Client: A lone tryptophan stands out among the many tyrosines at this site on BamD, part of the bacterial machinery that assembles outer membrane proteins. I have a 68-residue minibinder to discuss.

The target is: MQKHYLKIGGTLVLLLATACSDKEKPYVERPATDLYMEGYRNIIKNDYKDASESFDEVERQHPYSDWATRGQLMSAYANYLNGDYDKGLATLEAFIQLHPGYKHIDYAYYLKGLCYYDRILTVTRDQKSTYEALNALQAVVKKFPDTKYGRDAQLKMDLVYDHLAGKEMNVGRYYMKHGLYLAAINRFQVVIDAYQRTTHVPEALHRLVECYLAVGLKKEAQSVAAVLGHNFPGNEWYGDSYLLLKGEDLRPEWIKMEEGSWLGRLMNMKVF

The starting binder is: MSFKELIEKEFEELKKTERFKKLSEESKEKVKERLEELAKGAPDDEGSDIAEFIVEEIFEAVKFEEEE

Consultant: Every structure here is computed, and every effect reflects a prediction of the interface rather than a measurement. The binder mainly uses its fourth helix, which runs from the target's Y77 and Y107 to that tryptophan, W67. I'll call the best design at each point the parent sequence.

Client: Should I50P with E57A be avoided?

Consultant: Yes, predicted binding drops sharply. In the parent sequence, I50 rests against target Y40 and Y77, while E57 hydrogen-bonds to target Y36 and forms a salt bridge with R70. The candidate has no reliable placement, so I can only infer that proline disturbs the helix or that alanine's inability to make those polar bonds is costly.

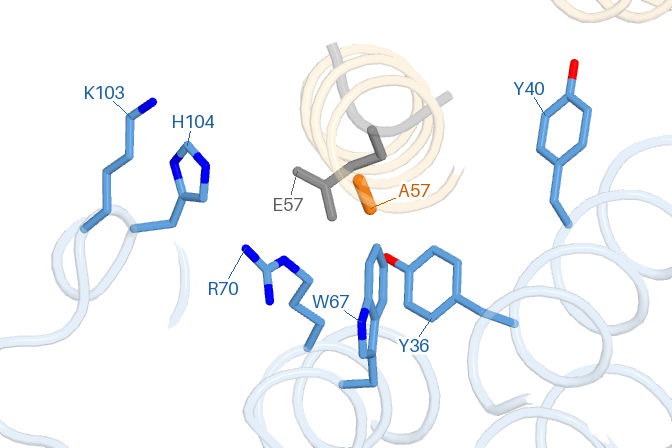
E57A near target Y36, Y40 and R70, with the old side chain gray, the new one orange and target residues blue. Each close-up shows one of several predicted models, with close polar atoms joined by dashes; the description keeps to bonds found in a majority of the models.

Client: Can you tell me whether L38M, E46P and I50M improve or worsen binding?

Consultant: They are predicted to worsen it greatly. Binder L38, on the third helix, normally meets target R41 and I44, the loop residue E46 grazes target N46, and I50 lies against tyrosines. No dependable complex emerges. Proline may constrain the loop, or the flexible methionines may fit poorly, but their effects can't be separated.

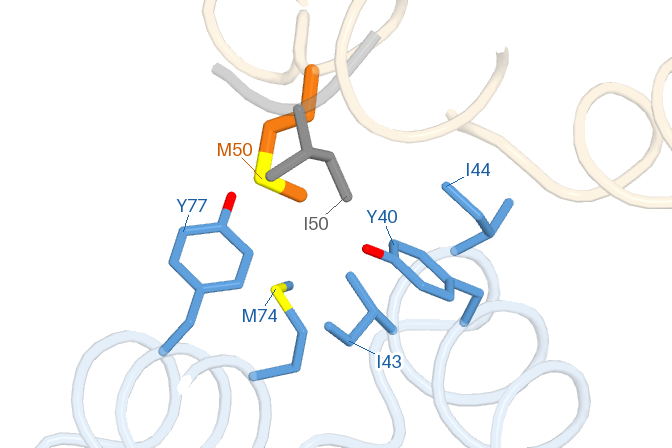
I50M laid onto the parent sequence's pose, near target Y40, M74 and Y77.

Client: Do E46K, D49L and F53Y bring about stronger binding than the parent sequence has?

Consultant: Yes, much stronger binding is predicted, and this becomes the parent sequence. Binder E46 and D49 hardly reach the target. Now K46 lies against target Y80, hydrogen-bonds to Y85 and pairs with D118, while L49 meets target Y110, K148 and D152. Binder Y53 keeps phenylalanine's contacts with target H104 and Y107, adds L73 and M74, and hydrogen-bonds to Y102.

The binder shifts, and its F3 leaves target I44. Replacing acids near the target's aspartates plausibly helps, as may the added hydroxyl, but the credit belongs to the set.

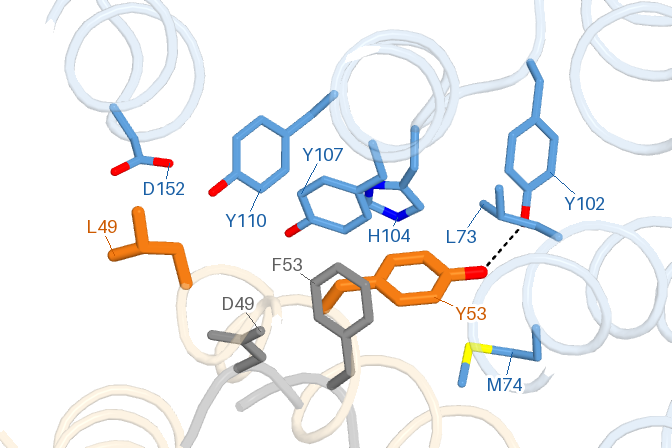
F53Y and D49L among target M74, Y102, H104, Y110 and D152.

Client: Assess whether R34V with K46Y damages binding.

Consultant: It does; modelled binding suffers. Binder position 34 touches target M37 either way. Tyrosine at 46 still meets target Y80 but loses the bonds to Y85 and D118, which suggests that a ring cannot replace lysine's charged tip.

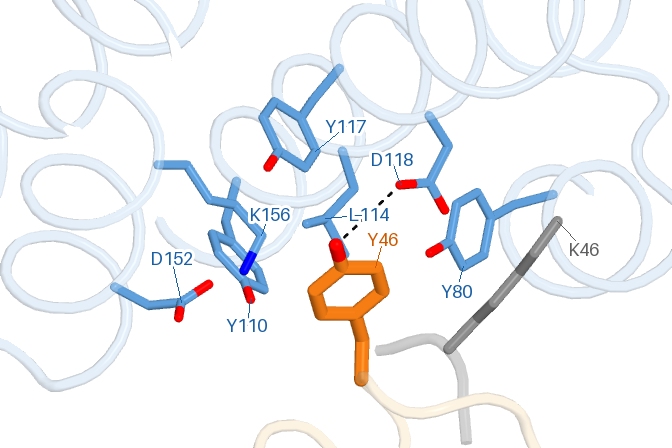
K46Y beside target Y80, Y117 and D118.

Client: What do L38V and E57I do to the strength of the complex?

Consultant: They weaken it severely in the prediction, leaving the binder's position uncertain. Valine may fall short of target I44, which L38 reaches, and isoleucine cannot reproduce E57's polar bonds to target Y36 and R70. Both explanations are inferences.

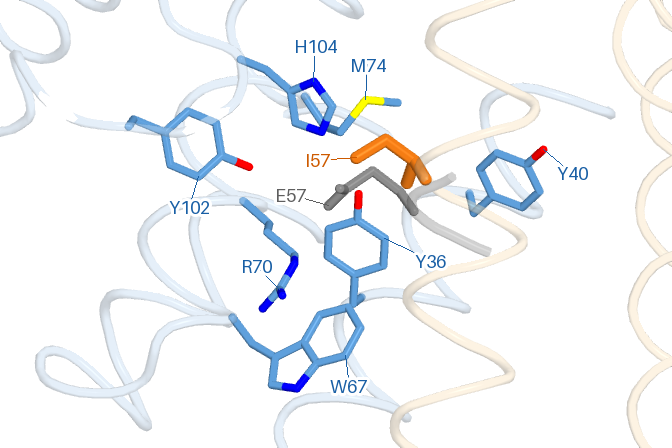
E57I near target Y36, W67 and R70.

Client: Is the candidate with I50F and A61V worse at binding than the parent sequence?

Consultant: No, it's predicted to be better, and both substitutions carry forward. Binder F50 keeps isoleucine's contact with target Y77 and also reaches Y107. Where A61 meets only target W67, V61 also touches T33, Y36 and M37. Both larger side chains probably fill spare room, though either could supply most of the gain. Binder R34 also ends up near the like-charged target R41.

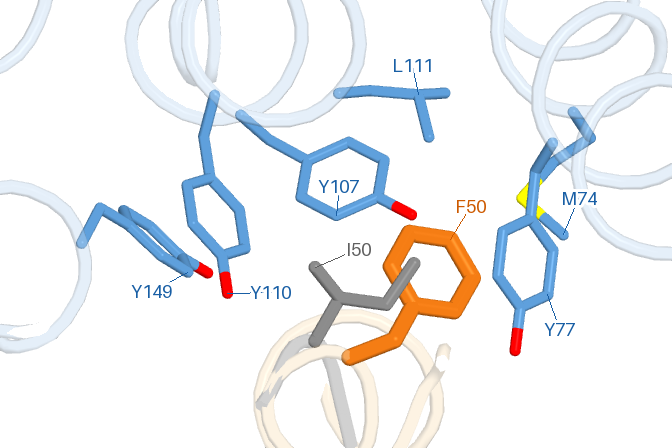
I50F among target M74, Y77 and Y107.

Client: Should the combination of K46L, Y53R and V61A be avoided?

Consultant: Yes, expected binding falls steeply. Binder L46 loses lysine's hold on target Y80, Y85 and D118. Binder R53 stays against target M74 but lacks the hydrogen bond to Y102, and A61 no longer reaches target Y36. With losses all along the interface, no single substitution takes the blame.

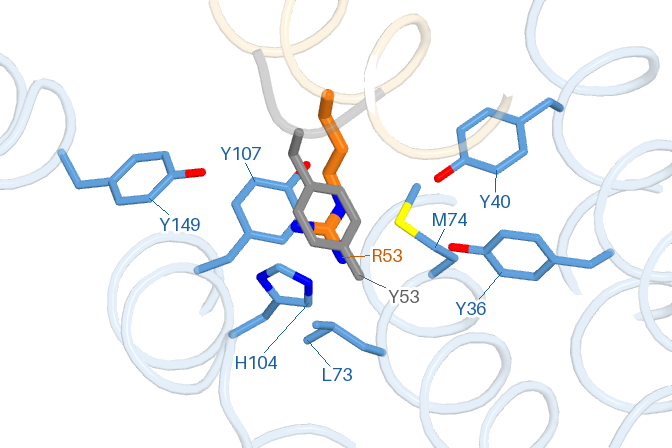
Y53R near target M74, H104 and Y107.

Client: Do Y53K and F64E improve or worsen binding?

Consultant: They worsen it, by the prediction. Binder K53 hydrogen-bonds to target H104 and touches Y107, but gives up tyrosine's contacts with M74 and Y102. Binder E64 still meets target T33 and W67, though a carboxylate probably suits that tryptophan less than a phenyl ring does.

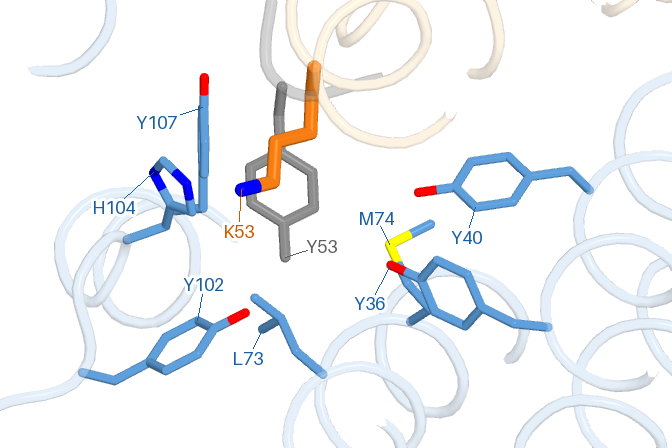
Y53K beside target Y102, H104 and Y107.

Client: Do R34V, A42Q and E57L give stronger binding than the parent sequence?

Consultant: No, computed binding weakens greatly. Binder V34 loses arginine's contact with target M37, and Q42, at the interface's edge, finds no lasting partner. Binder L57 touches target M74 instead of bonding to Y36 and R70. The binder's E60 takes over the salt bridge to R70, apparently without making up the loss.

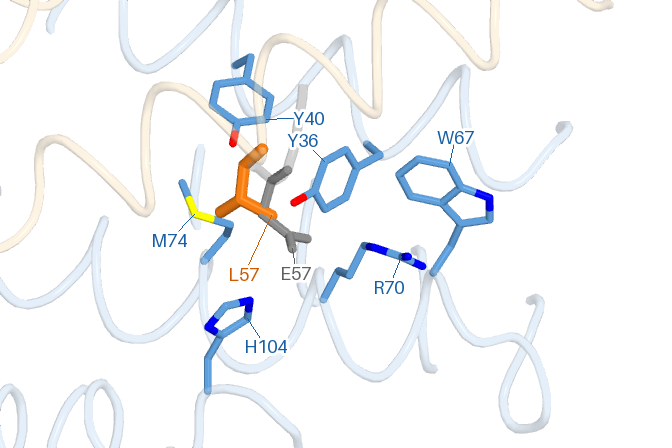
E57L near target Y36, R70 and M74.

Client: Assess whether G47P, E60S and F64S damage binding.

Consultant: They do; predicted binding declines. Proline at binder loop position 47 loses glycine's faint contact with target Y77, and position 60 stays marginal. Binder S64 keeps target W67 but loses T33, and F50 parts from target Y107. A stiffer loop or thinner packing at the helix end could be responsible.

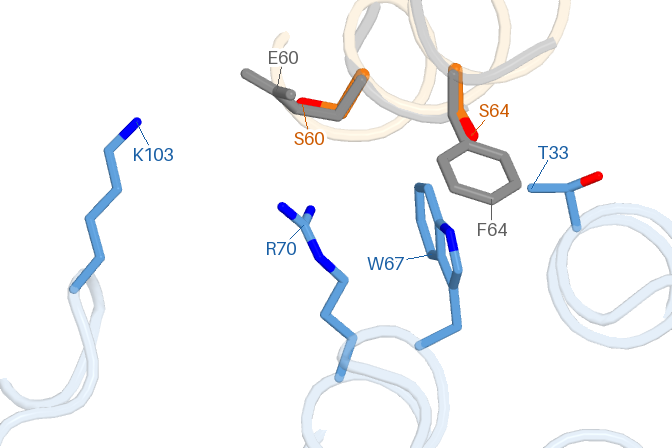
F64S and E60S near target T33, W67 and R70.

Client: What do K46P and E57L do to the strength of the complex?

Consultant: They are expected to weaken it. The salt bridges to target D118 and R70 go, along with the hydrogen bonds to Y85 and Y36. The binder shifts, setting L57 against target T33, Y36, M37 and W67, and pairing E52 with target K103. That rearrangement may compensate in part.

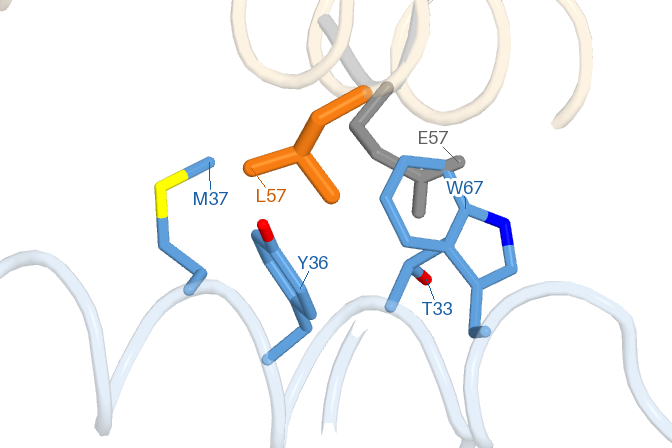
E57L with the old binder laid onto the new pose, near target T33, Y36, M37 and W67.

Client: Is the candidate with E37M, P43M and V61A worse at binding than the parent sequence?

Consultant: Yes, it's modelled as worse. Binder M37 trades glutamate's salt bridge to target R41 for packing against R41 and I44. Binder M43 makes no stable contact where proline skims the target, and A61 loses valine's reach to target Y36 and M37. The missing charge pair and the smaller side chain are both plausible causes.

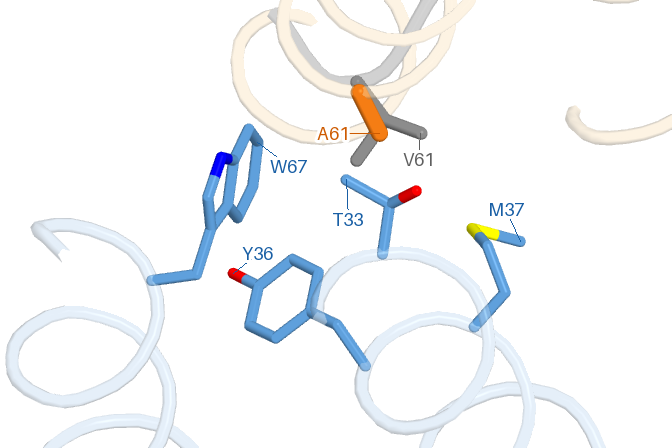
V61A facing target T33, Y36, M37 and W67.

Client: Should I avoid A42L, L49F and E60P together?

Consultant: Yes, predicted binding drops a long way, with no trustworthy arrangement of the complex. Binder A42 and E60 scarcely touch the target, so their contacts don't explain it. Proline may break the fourth helix, and phenylalanine may fit differently from L49 against target Y110 and D152.

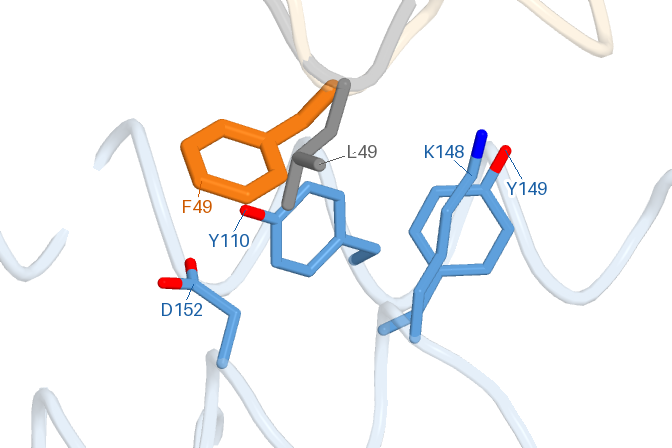
L49F near target Y110, K148 and D152.

Client: Can you tell me whether E10F, L49Y and F64Y improve or worsen binding?

Consultant: Neither; the prediction looks neutral, and the parent sequence stays. Binder Y49 keeps target Y110 and exchanges D152 for L114 and a hydrogen bond to K156. Binder Y64 meets the same residues as F64, and F10, on the first helix, only brushes target K148. There seems to be room for a ring at 49, without evident benefit.

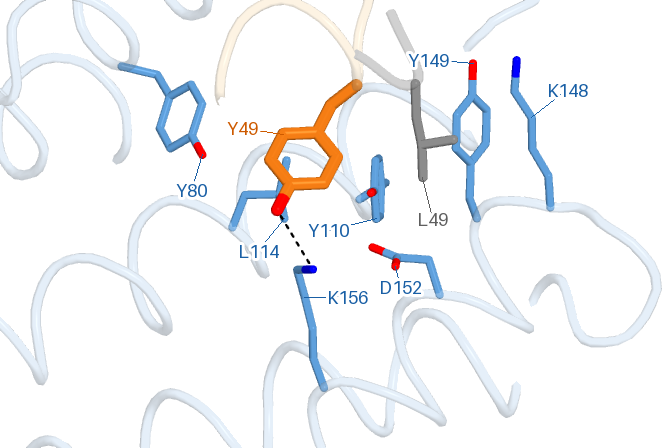
L49Y among target Y110, L114, D152 and K156.

Client: Does A42Y with F64A bring about stronger binding?

Consultant: No; predicted binding roughly matches the parent sequence, which is kept. Binder Y42 reaches target I43 and Y77, which alanine does not, while A64 retains target W67 but loses T33. A gain may offset a loss, or neither may matter much.

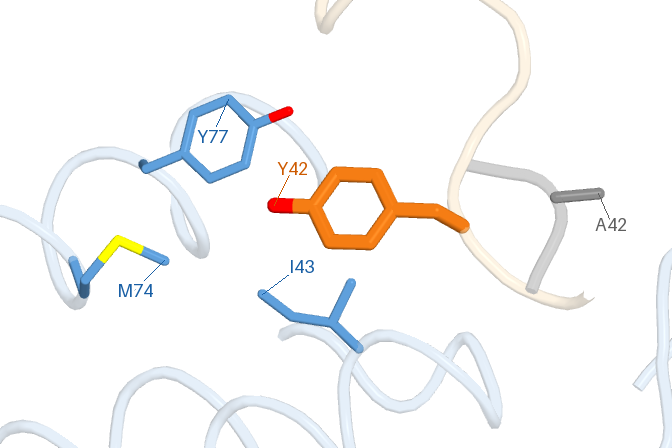
A42Y beside target I43, M74 and Y77.

Client: Which design comes out best overall?

Consultant: The one carrying E46K, D49L, I50F, F53Y and A61V. It is predicted to bind far better than the start, and its interface is modelled with confidence.

Its sequence is: MSFKELIEKEFEELKKTERFKKLSEESKEKVKERLEELAKGAPDDKGSLFAEYIVEEIFEVVKFEEEE

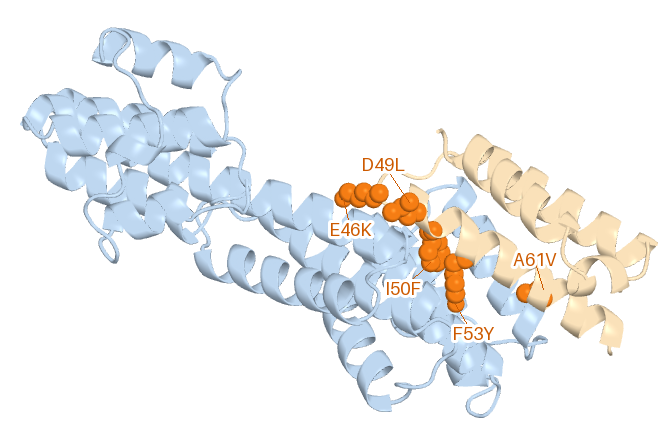
The whole final complex, with the target pale blue, the binder pale orange and side chains that differ from the start as orange spheres.

Client: So what does this target want from a binder?

Consultant: The predictions favor a helix that packs closely against the target's aromatic surface, supported by complementary charges. They favor lysine at binder 46 for target Y85 and D118, and glutamate at 57 for target Y36 and R70. Every candidate replacing either of these fares worse, though always with other substitutions present.

For packing, they favor leucine or perhaps tyrosine at 49 against target Y110, phenylalanine at 50 against target Y77 and Y107, tyrosine at 53 bonding to target Y102, and valine at 61 beside target Y36 and W67. Position 64 is less clear: tyrosine and alanine appear in neutral candidates, glutamate and serine in poorer ones.

The predictions argue against swapping binder Y53 for a basic residue, shrinking V61, or putting proline into the fourth helix or the loop positions just before it.